A glutamate in a loop of the target, ringed by serine and tyrosine hydroxyls from the starting antibody, marks this site. The target is an intracellular proteinase inhibitor from Salibacterium, and the binder is an antibody Fv.

Target sequence: MKSETYIISLCMGLLIAGCSNETENIQERKTSSVEASDFSLEVSAPATVEAGESMQVQAVLTYRGNEDIDLYHGEPIVRMSYSGEEGANEYNDIGIQSTLQPGGKMKAKKTFDVKKSGTQHVSASTTSLKVDGEYIEGKGKEEAVTDDMGEIPKNAAQSELVVDPIEIETK

Starting design: VH: QVQLKQSGPGLVQPSQSLSITCTVSGFSLTNYAIHWVRQSPGKGLEWLGVIASSDSTYYNTPFTSRLSINKDNSKSQVFFKMNSLQSNDTAIYYCARDISFRSPGLHYWGQGTLVTVSA VL: DILLTQSPVILSVSPGERVSFSCRASQSVERFLHWYQQRTNGSPRLLIKYATILEDGIPSRFSGSGSGTDFTLSINSVESEDIADYYCQQTFLVPVTFGAGTKLELK

Folding the sequences together gives this model.
């Protein structure tokens, strides 16, 4: 540990100023997670962000099953939204098939510009997920979802993994 | 409102690289994917790849070794680069965007870039 | 890769006739099939998305039907502005693929 001392002559300057033993803050992050079927989704975001700065929301989907699978999903596989930014929720949902081994992970991230101060929320969900051609039992919506493409069936909508929103403070 | 404008060369020598810039307006690249499609004489439309809002890229199998798609979200630009062009790469190259969430059809298209690979 | 086979290669019709375009997929694409029109020297124009949904701004004489592997685009009364090539596209599974097209011409 240590080293700080480093230095020795730099400390003369110590600059002092800069001769700080304090670990620069690693920005504190909050997490939200959900498990369903053989999957877990963990989403993290900074607990506090200053207005005028950016924040990065990160997500990891982990496959916990025992055999290789073919996972059918959209891209991006985790959709993220931030209550302080309008229009950030639209994504292209092309079909991707990914082979996952036990313990396999799929990661997603999105950066948001923080413009408003106050309490805000980050929301995230996977796309509809199929394993070997069948929708999983997820934690998504229990009713069909209707939008400008028509209706997303109940079995597709429910197959999503949806985390509880993360509350963040913007200052 | 939504527009995709393409640049890049019209004539390319064999074995050289093709670079096309697709400059977008009316939407953010952090929310939409940009697809690349070419149309060669007599062959119709061929999907080349996509760069997603997440920056993930997917390429059609024949192109994985020589195609690279990148973007700069702050400049609203997508960069298409394909190496080692041959005469059968002569085509019109398009960038295109879908309409909205869960609407995978390509509603907005660039004007196209005609690329001719000379003998 | 999912192959899309369009037929016929050329349709020749008189104005006012009904015409249908066929697209057959080599495996089910569910309803992730889309139709495009391309006029001479133009970029492709999305007509029908998700097999049956008419894109905004497209005339109601266009319609789409089908799911799974067999899809049809129809024009119930052809107009001269409909002279174009027509393509189907699937987005069910990467790589995205297109059919080879059907040319519509007037007699």
């Amino acid at each position: 540990m240590k080293s700080e001392t480093y230095i020795i002559s730099l400390c003369m300057g110590l600059l002092i100023a800069g001769c700080s033993n304090e670990t620069e803050n690693i920005q504190e992050r909050k997490t939200s997670s959900v498990e369903a079927s053989d999957f877990s989704l963990e989403v993290s975001a900074p607990a506090t962000v200053e207005a005028g700065e950016s924040m990065q929301v990160q997500a990891v989907l982990t496959y916990r099953g025992n055999e290789d699978i073919d996972l059918y999903h959209g891209e991006p596989i985790v959709r993220m939204s931030y209550s302080g930014e309008e229009g950030a929720n639209e994504y292209n949902d092309i079909g991707i098939q990914s082979t996952l081994q036990p313990g396999g992970k799929m990661k997603a991230k999105k950066t948001f510009d923080v413009k408003k101060s106050g309490t805000q929320h980050v929301s995230a969900s996977t796309t509809s997920l199929k394993v070997d051609g069948e929708y999983i039992e997820g934690k998504g919506k229990e009713e069909a979802v209707t939008d400008d493409m028509g209706e997303i069936p109940k079995n597709a909508a429910q197959s999503e993994l949806v985390v509880d929103p993360i509350e963040i403070e913007t200052k | 409102q939504v527009q995709l404008k393409q640049s890049g060369p019209g004539l390319v020598q064999p074995s050289q690289s093709l670079s096309i810039t697709c400059t977008v307006s009316g939407f953010s690249l952090t929310n939409y994917a940009i697809h690349w499609v070419r149309q060669s004489p007599g062959k119709g439309l061929e999907w080349l790849g996509v760069i997603a809002s997440s920056d993930s890229t997917y390429y059609n199998t024949p192109f994985t070794s020589r195609l690279s798609i990148n973007k700069d979200n702050s400049k609203s630009q997508v960069f298409f680069k394909m190496n080692s062009l041959q005469s059968n790469d002569t085509a019109i190259y398009y960038c295109a965007r879908d309409i909205s969430f869960r609407s995978p059809g390509l509603h907005y298209w660039g004007q196209g870039t005609l690329v001719t690979v000379s003998a | 890769d999912i192959l899309l086979t369009q037929s016929p290669v050329i349709l020749s019709v008189s104005p006012g006739e009904r015409v249908s375009f066929s697209c057959r997929a080599s495996q089910s694409v569910e309803r992730f099939l889309h139709w495009y029109q391309q006029r001479t020297n133009g970029s492709p124009r999305l007509l029908i998305k998700y097999a049956t949904i008419l894109e905004d701004g497209i005339p109601s004489r266009f319609s789409g039907s089908g799911s799974g592997t067999d899809f049809t685009l129809s024009i119930n009364s052809v107009e001269s502005e409909d002279i174009a090539d027509y393509y189907c596209q699937q987005t069910f599974l990467v790589p995205v693929t297109f059919g080879a097209g059907t040319k519509l011409e007037l007699k």

Every structure here, and every gain, loss or tie, is a computational estimate rather than a measurement. Numbering runs sequentially along each chain. Binder residues are marked VH or VL, and all others belong to the target. The parent is the best design so far.

## Design 1

VH p.Ala52Tyr + VH p.Ser100Asn replaces an alanine resting against target Glu75 and a serine hydrogen-bonded to Asp148. In the modelled complex, this variant binds far less favorably than the parent.

VH Tyr52 meets Glu75 and Asn92, while VH Asn100 only grazes Asn89 and Tyr91. VH Ser56 and VH Tyr58 lose their hydrogen bonds to Glu75, suggesting that the added ring crowds them.

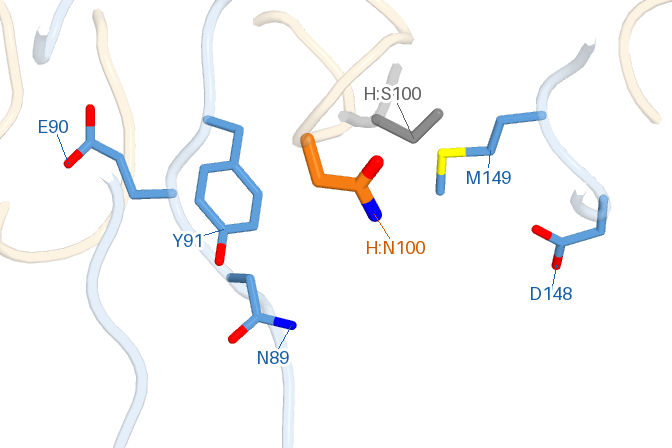
VH p.Ser100Asn near target Asn89, Tyr91 and Asp148, with the old side chain gray, the new one orange and target residues blue. Here and below, any dashes link polar atoms that lie close in one sampled model; the text counts only contacts that most of the models share.

## Design 2

VL p.Phe92Thr + VL p.Val94Gln alters side chains that lie against target Tyr72 and against Ile94 and Ile96, respectively. My read of the prediction: probably a large loss in affinity.

The complex cannot be placed reliably, so the new contacts are unknown. Polar side chains may suit this hydrophobic patch poorly.

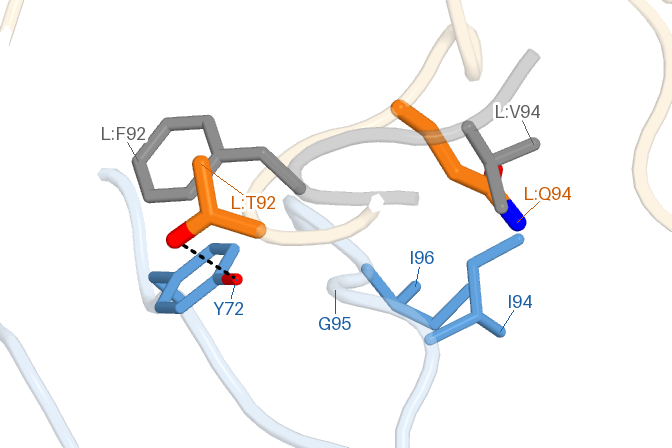
VL p.Phe92Thr + VL p.Val94Gln with target Tyr72, Ile94, Gly95 and Ile96.

## Design 3

In VH p.Tyr32Phe + VL p.Leu93Tyr, the original tyrosine hydrogen-bonds to target Glu90, and the leucine nestles among Tyr72, Ile96 and Gln97. Against the parent, the pair is predicted to make a poorer binder.

VH Phe32 still touches Glu90, without the hydrogen bond, and VL Tyr93 only brushes Tyr72 and Gln97. Either loss could contribute.

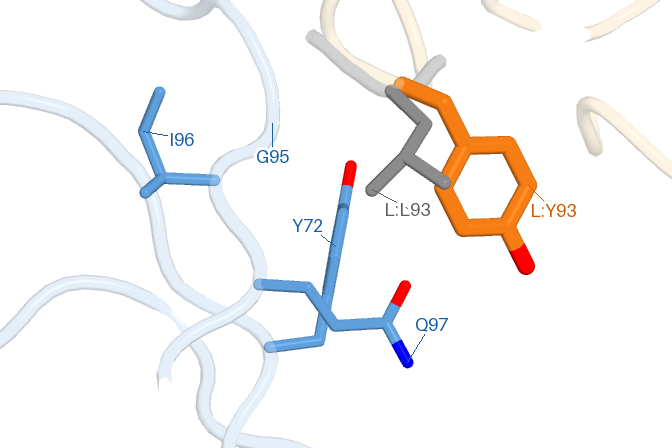
VL p.Leu93Tyr with target Tyr72, Ile96 and Gln97.

## Design 4

VH p.Tyr58His + VL p.Leu93Phe changes a tyrosine that hydrogen-bonds to target Glu75 and covers Ile96, along with the same leucine. With these mutations, predicted engagement is severely impaired.

VH His58 retains only Ile96, VL Phe93 finds no stable contact, and VL Val94 loses its backbone bond to Gly95. Histidine may fall short of Glu75, and a rigid ring may not fit the leucine's niche.

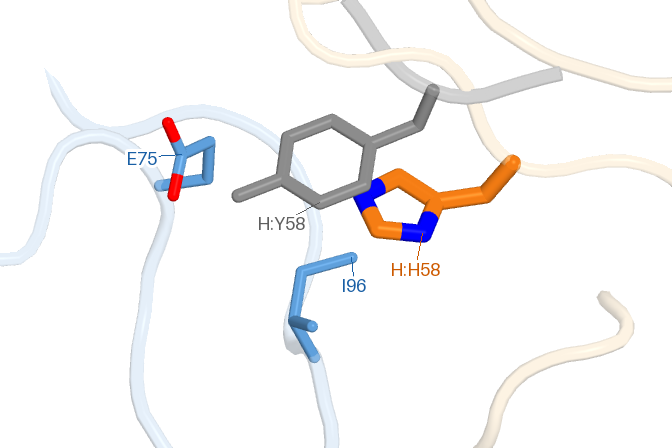
VH p.Tyr58His with target Glu75 and Ile96.

## Design 5

Logged VH p.Tyr32Ile + VL p.Phe92Lys, replacing the rings on target Glu90 and Tyr72. Predicted affinity: much worse.

VH Ile32 touches Glu90 but offers no hydroxyl, while VL Lys92 keeps both the packing and the backbone bond to Tyr72. These modest contact changes do not explain so large a drop.

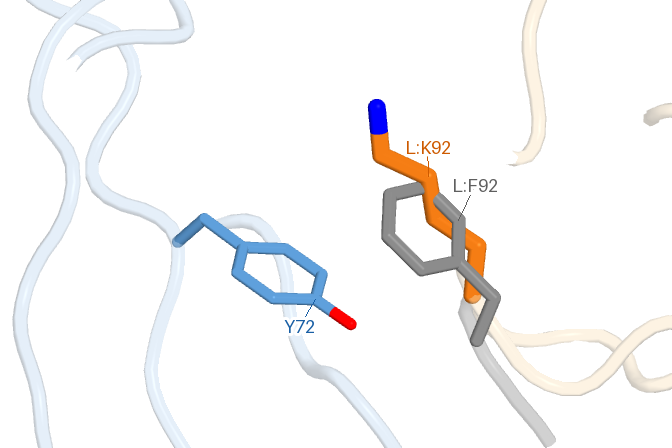
VL p.Phe92Lys with target Tyr72.

## Design 6

Here VH p.Tyr58Ala + VH p.Asp98Asn is examined. The tyrosine spans target Glu75 and Ile96, and the aspartate skims Tyr91 and Asn92. Computed binding is diminished.

Neither new residue holds a contact. Losing the ring and its hydroxyl is a plausible cause, though the lost charge may also matter. The starting design remains the parent.

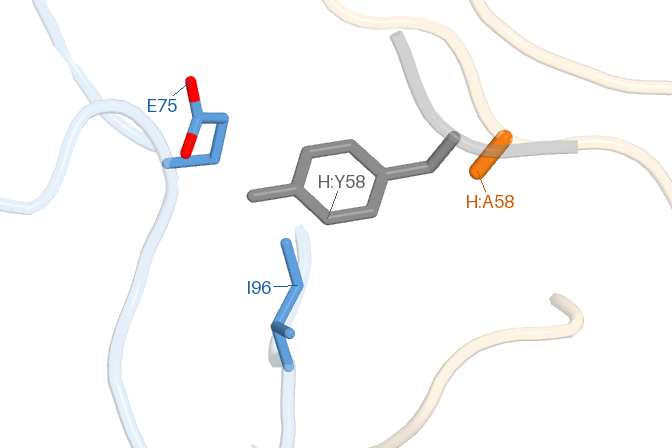
VH p.Tyr58Ala with target Glu75 and Ile96.

## Design 7

VH p.Phe101Lys + VH p.Leu106Arg replaces a CDR-H3 phenylalanine lying on target Glu90 and Tyr91, and a leucine with no lasting target contact. In the modelled complex, this variant binds more favorably than the parent.

VH Lys101 lies against Asp93 and Met149, and VH Arg106 stays off the target. VH Tyr32 leaves Glu90, while VH Asn31 gains hydrogen bonds to the backbone of Asn89 and Tyr91. Positive charge may suit this acidic surface, but neither mutation can be credited alone. Both carry forward.

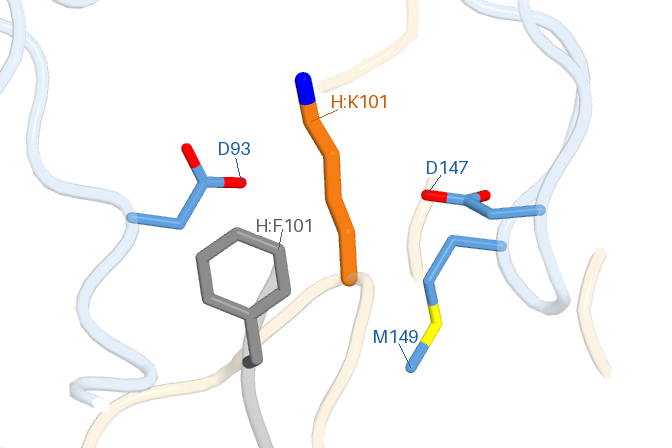
VH p.Phe101Lys with target Asp93, Asp147 and Met149, the old binder overlaid on the new pose.

## Design 8

VH p.Ser54Gly + VL p.Phe92Met removes a hydroxyl bonded to target Glu75 and swaps the ring on Tyr72. My read of the prediction: probably a gain in affinity.

VH Gly54 just reaches Glu90, VL Met92 preserves the Tyr72 contacts, and VH Asp98 now presses against Asp93. Methionine may mold better to the tyrosine, or glycine may relax CDR-H2. Both mutations join the parent.

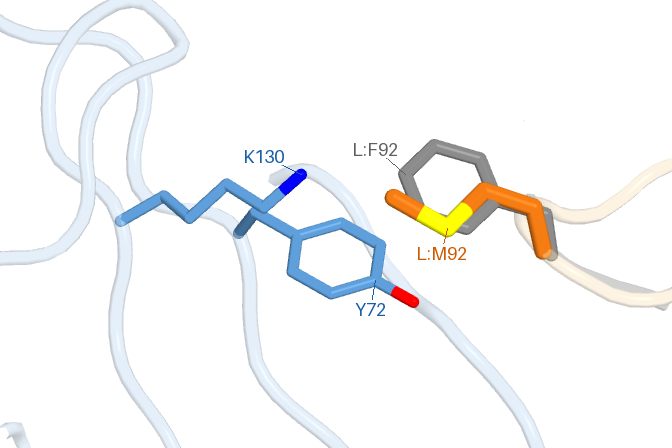
VL p.Phe92Met with target Tyr72 and Lys130.

## Design 9

VH p.Tyr32Glu + VH p.Ser53Arg changes a tyrosine now resting on target Tyr91 and a serine hydrogen-bonded to Glu90 and Asn92. The pair is predicted to leave a far poorer binder than the parent.

VH Arg53 contacts Glu90, Tyr91 and Asn92, but VH Glu32 leaves Tyr91, and VH Asn31 loses its bonds to the backbone of Gly87, Asn89 and Tyr91. An acid near Glu90, or arginine's bulk, may dislodge CDR-H1.

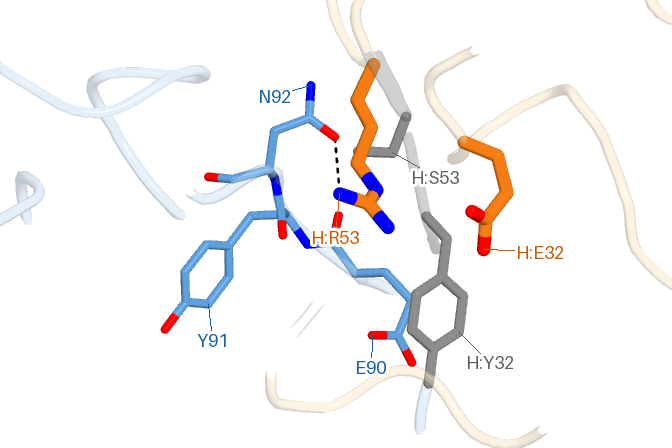
VH p.Tyr32Glu + VH p.Ser53Arg with target Glu90, Tyr91 and Asn92.

## Design 10

VH p.Tyr32Phe + VH p.Ser56Lys affects the ring on target Tyr91 and a serine hydrogen-bonded to Glu75. If the binder takes on both, engagement is expected to be roughly preserved.

VH Phe32 stays on Tyr91, so the hydroxyl seems dispensable in this parent. VH Lys56 touches Glu75 without a hydrogen bond, and its opposite charge may compensate. Neither mutation is kept.

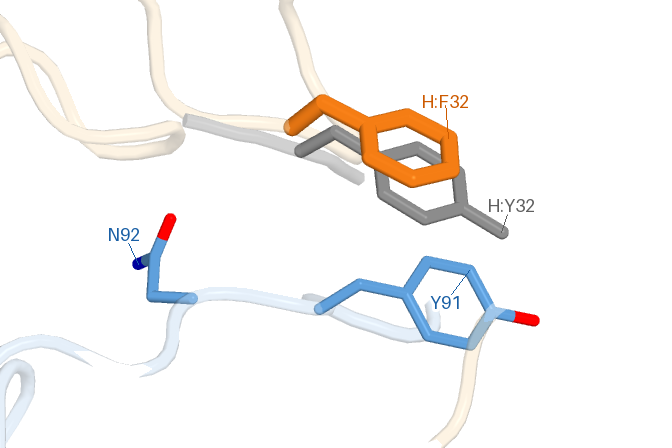
VH p.Tyr32Phe with target Tyr91 and Asn92.

## Design 11

Logged VH p.Tyr32Ser + VL p.Tyr50Phe, at tyrosines that respectively cover target Tyr91 and hydrogen-bond to Asp93. Predicted affinity: sharply worsened.

VH Ser32 only grazes Glu90 and Asn92, and VH Asn31 again loses its hold on the target backbone. VL Phe50 touches Asp93 and Met149 with no hydrogen bond. The missing VH ring and the missing VL hydroxyl could each be costly.

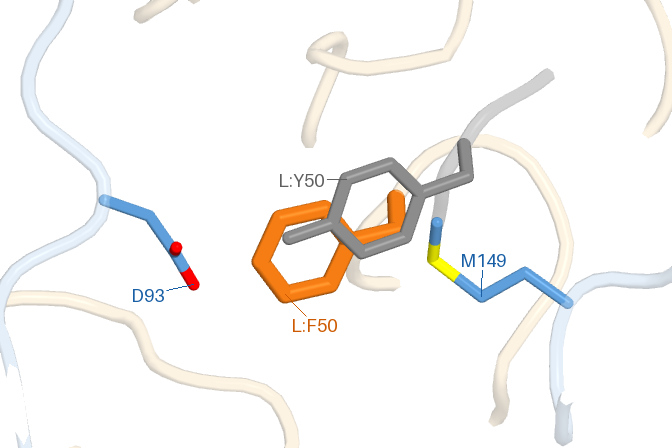
VL p.Tyr50Phe with target Asp93 and Met149.

## Design 12

Here VH p.Tyr32Leu + VH p.Asp98Leu is examined. The tyrosine sits on target Tyr91, and the aspartate hydrogen-bonds to the Asp93 backbone. Computed binding is diminished.

The pose shifts: VH Leu32 moves onto Asn92, which VH Leu98 scarcely reaches, and VH Asn31 trades its former backbone partners for Asn92. Leucine probably replaces neither the flat ring nor the hydrogen-bond acceptor well.

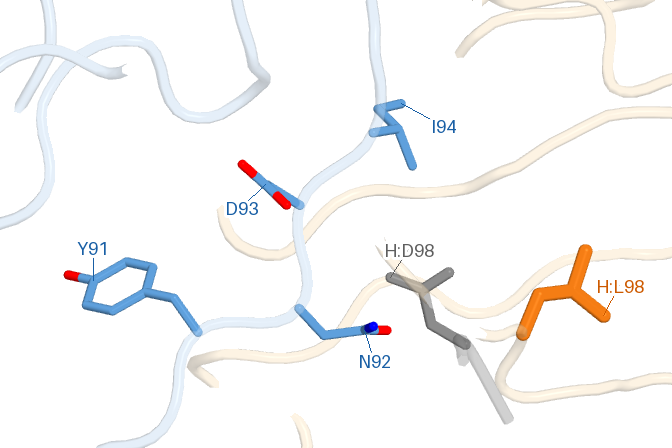
VH p.Asp98Leu with target Tyr91, Asn92, Asp93 and Ile94.

## Design 13

VL p.Arg31Phe + VL p.Ile53Thr replaces an arginine with no stable target contact and an isoleucine that brushes Met149. In the modelled complex, this variant binds about as favorably as the parent.

VL Phe31 stays clear and VL Thr53 remains marginal, suggesting that both positions are peripheral. The parent stands.

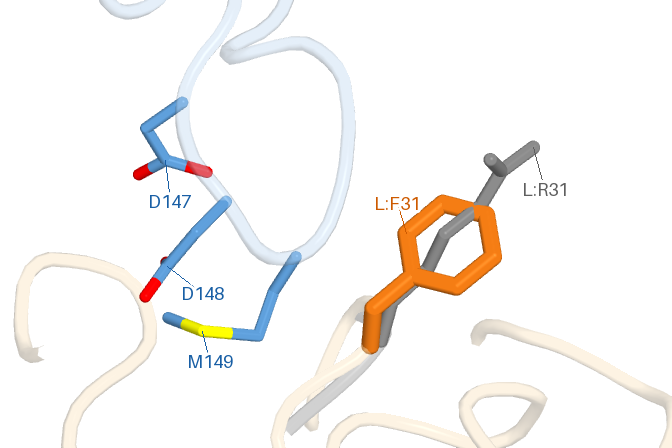
VL p.Arg31Phe with target Asp147, Asp148 and Met149.

## Design 14

VH p.Asp98Gly + VL p.Val94Ala trims the aspartate bonded to the target Asp93 backbone and the valine against Ile96. My read of the prediction: probably a loss in affinity.

VH Gly98 hardly meets Asp93. VL Ala94 keeps its backbone bond to Gly95 but no longer reaches Ile96. Either side chain may be too short for its job.

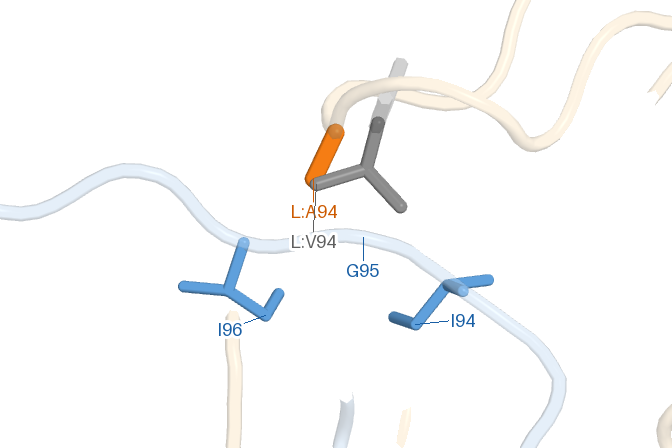
VL p.Val94Ala with target Ile94, Gly95 and Ile96.

## Design 15

VH p.Ser100Thr + VL p.Arg31Ile changes a serine skimming target Tyr91 and the unengaged arginine. The pair is predicted to leave binding essentially unchanged.

VH Thr100 settles against Tyr91, while VL Ile31 finds no partner. The extra methyl group apparently adds little, and neither mutation is kept.

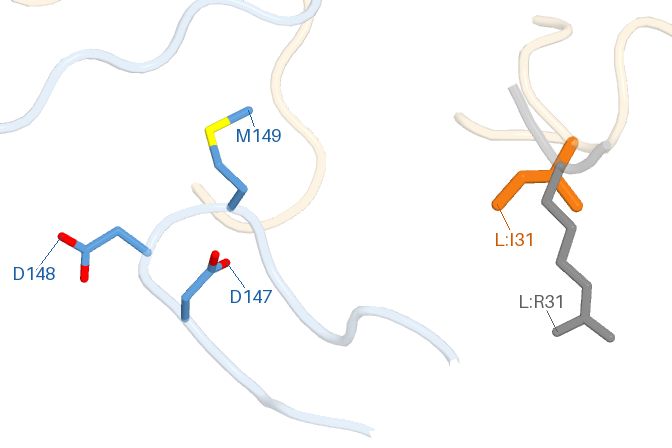
VL p.Arg31Ile with target Asp147, Asp148 and Met149.

## Design 16

VL p.Glu30Trp + VL p.Leu93Tyr replaces a glutamate that salt-bridges to target Lys130 and hydrogen-bonds to Tyr135, plus the leucine among Tyr72, Ile96 and Gln97. With both, engagement is expected to be greatly impaired.

VL Trp30 lies on Pro153 instead, VL Tyr93 retains only Tyr72, and VH Asn31 loses bonds to the target backbone. The broken charge pair and another ill-fitting ring at VL 93 are both plausible causes.

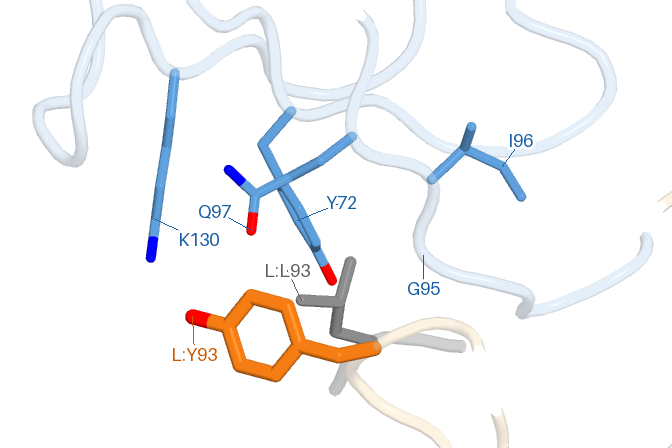
VL p.Leu93Tyr with target Tyr72, Ile96, Gln97 and Lys130.

## Design 17

Here VH p.Thr30Asn + VH p.Gly54Tyr is examined. Both original residues lightly touch target Glu90, and the threonine also grazes Asn89. Computed binding is diminished.

VH Asn30 remains marginal. VH Tyr54 reaches Pro76 and Lys110 and hydrogen-bonds to Glu90, but VH Ser53 loses its Glu90 packing and its backbone bond to Asn92. The ring may gain its contacts by displacing its neighbor.

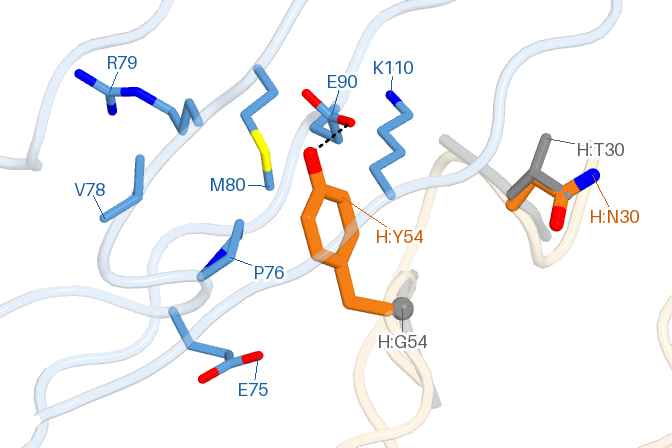
VH p.Thr30Asn + VH p.Gly54Tyr with target Glu75, Pro76, Glu90 and Lys110.

## The resulting binder

Design 8 is the best overall and is predicted to bind far better than the start. It carries VH p.Ser54Gly + VH p.Phe101Lys + VH p.Leu106Arg + VL p.Phe92Met.

Final sequence: VH: QVQLKQSGPGLVQPSQSLSITCTVSGFSLTNYAIHWVRQSPGKGLEWLGVIASGDSTYYNTPFTSRLSINKDNSKSQVFFKMNSLQSNDTAIYYCARDISKRSPGRHYWGQGTLVTVSA VL: DILLTQSPVILSVSPGERVSFSCRASQSVERFLHWYQQRTNGSPRLLIKYATILEDGIPSRFSGSGSGTDFTLSINSVESEDIADYYCQQTMLVPVTFGAGTKLELK

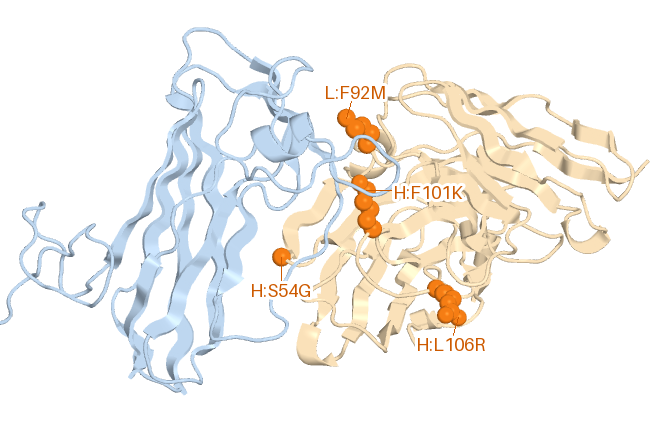
The whole final complex, with the target pale blue, the binder pale orange and side chains that differ from the start as orange spheres.

## What the predictions favor

The final interface is modelled with confidence, but the mutations come in pairs, so preferences at single positions are inferences.

Along the target loop from Gly87 to Asp93, the predictions favor well-placed hydrogen-bonding groups: VH Asn31, VH Ser53, VH Asp98 and VL Tyr50. An aromatic ring at VH 32 covers Tyr91, and every design without it fares worse. Target Glu75 is served by VH Tyr58, which also covers Ile96, while VH 56 appears more tolerant.

On the strands bearing Tyr72 and Ile96, the predictions favor aliphatic side chains: VL Met92, VL Leu93 and VL Val94, with backbone bonds to Tyr72 and Gly95. Positive charge in CDR-H3 appears welcome, although neither VH Lys101 nor VH Arg106 holds a steady contact in the final model. VL 30 is best left acidic, facing Lys130.

The changes to avoid are bulky residues at VH 52 to 54, rings at VL 93, polar replacements at VL 92 or VL 94, and shorter side chains at VH 58, VH 98 or VL 94. New contacts are not predicted to pay when added bulk breaks the hydrogen bonds around them.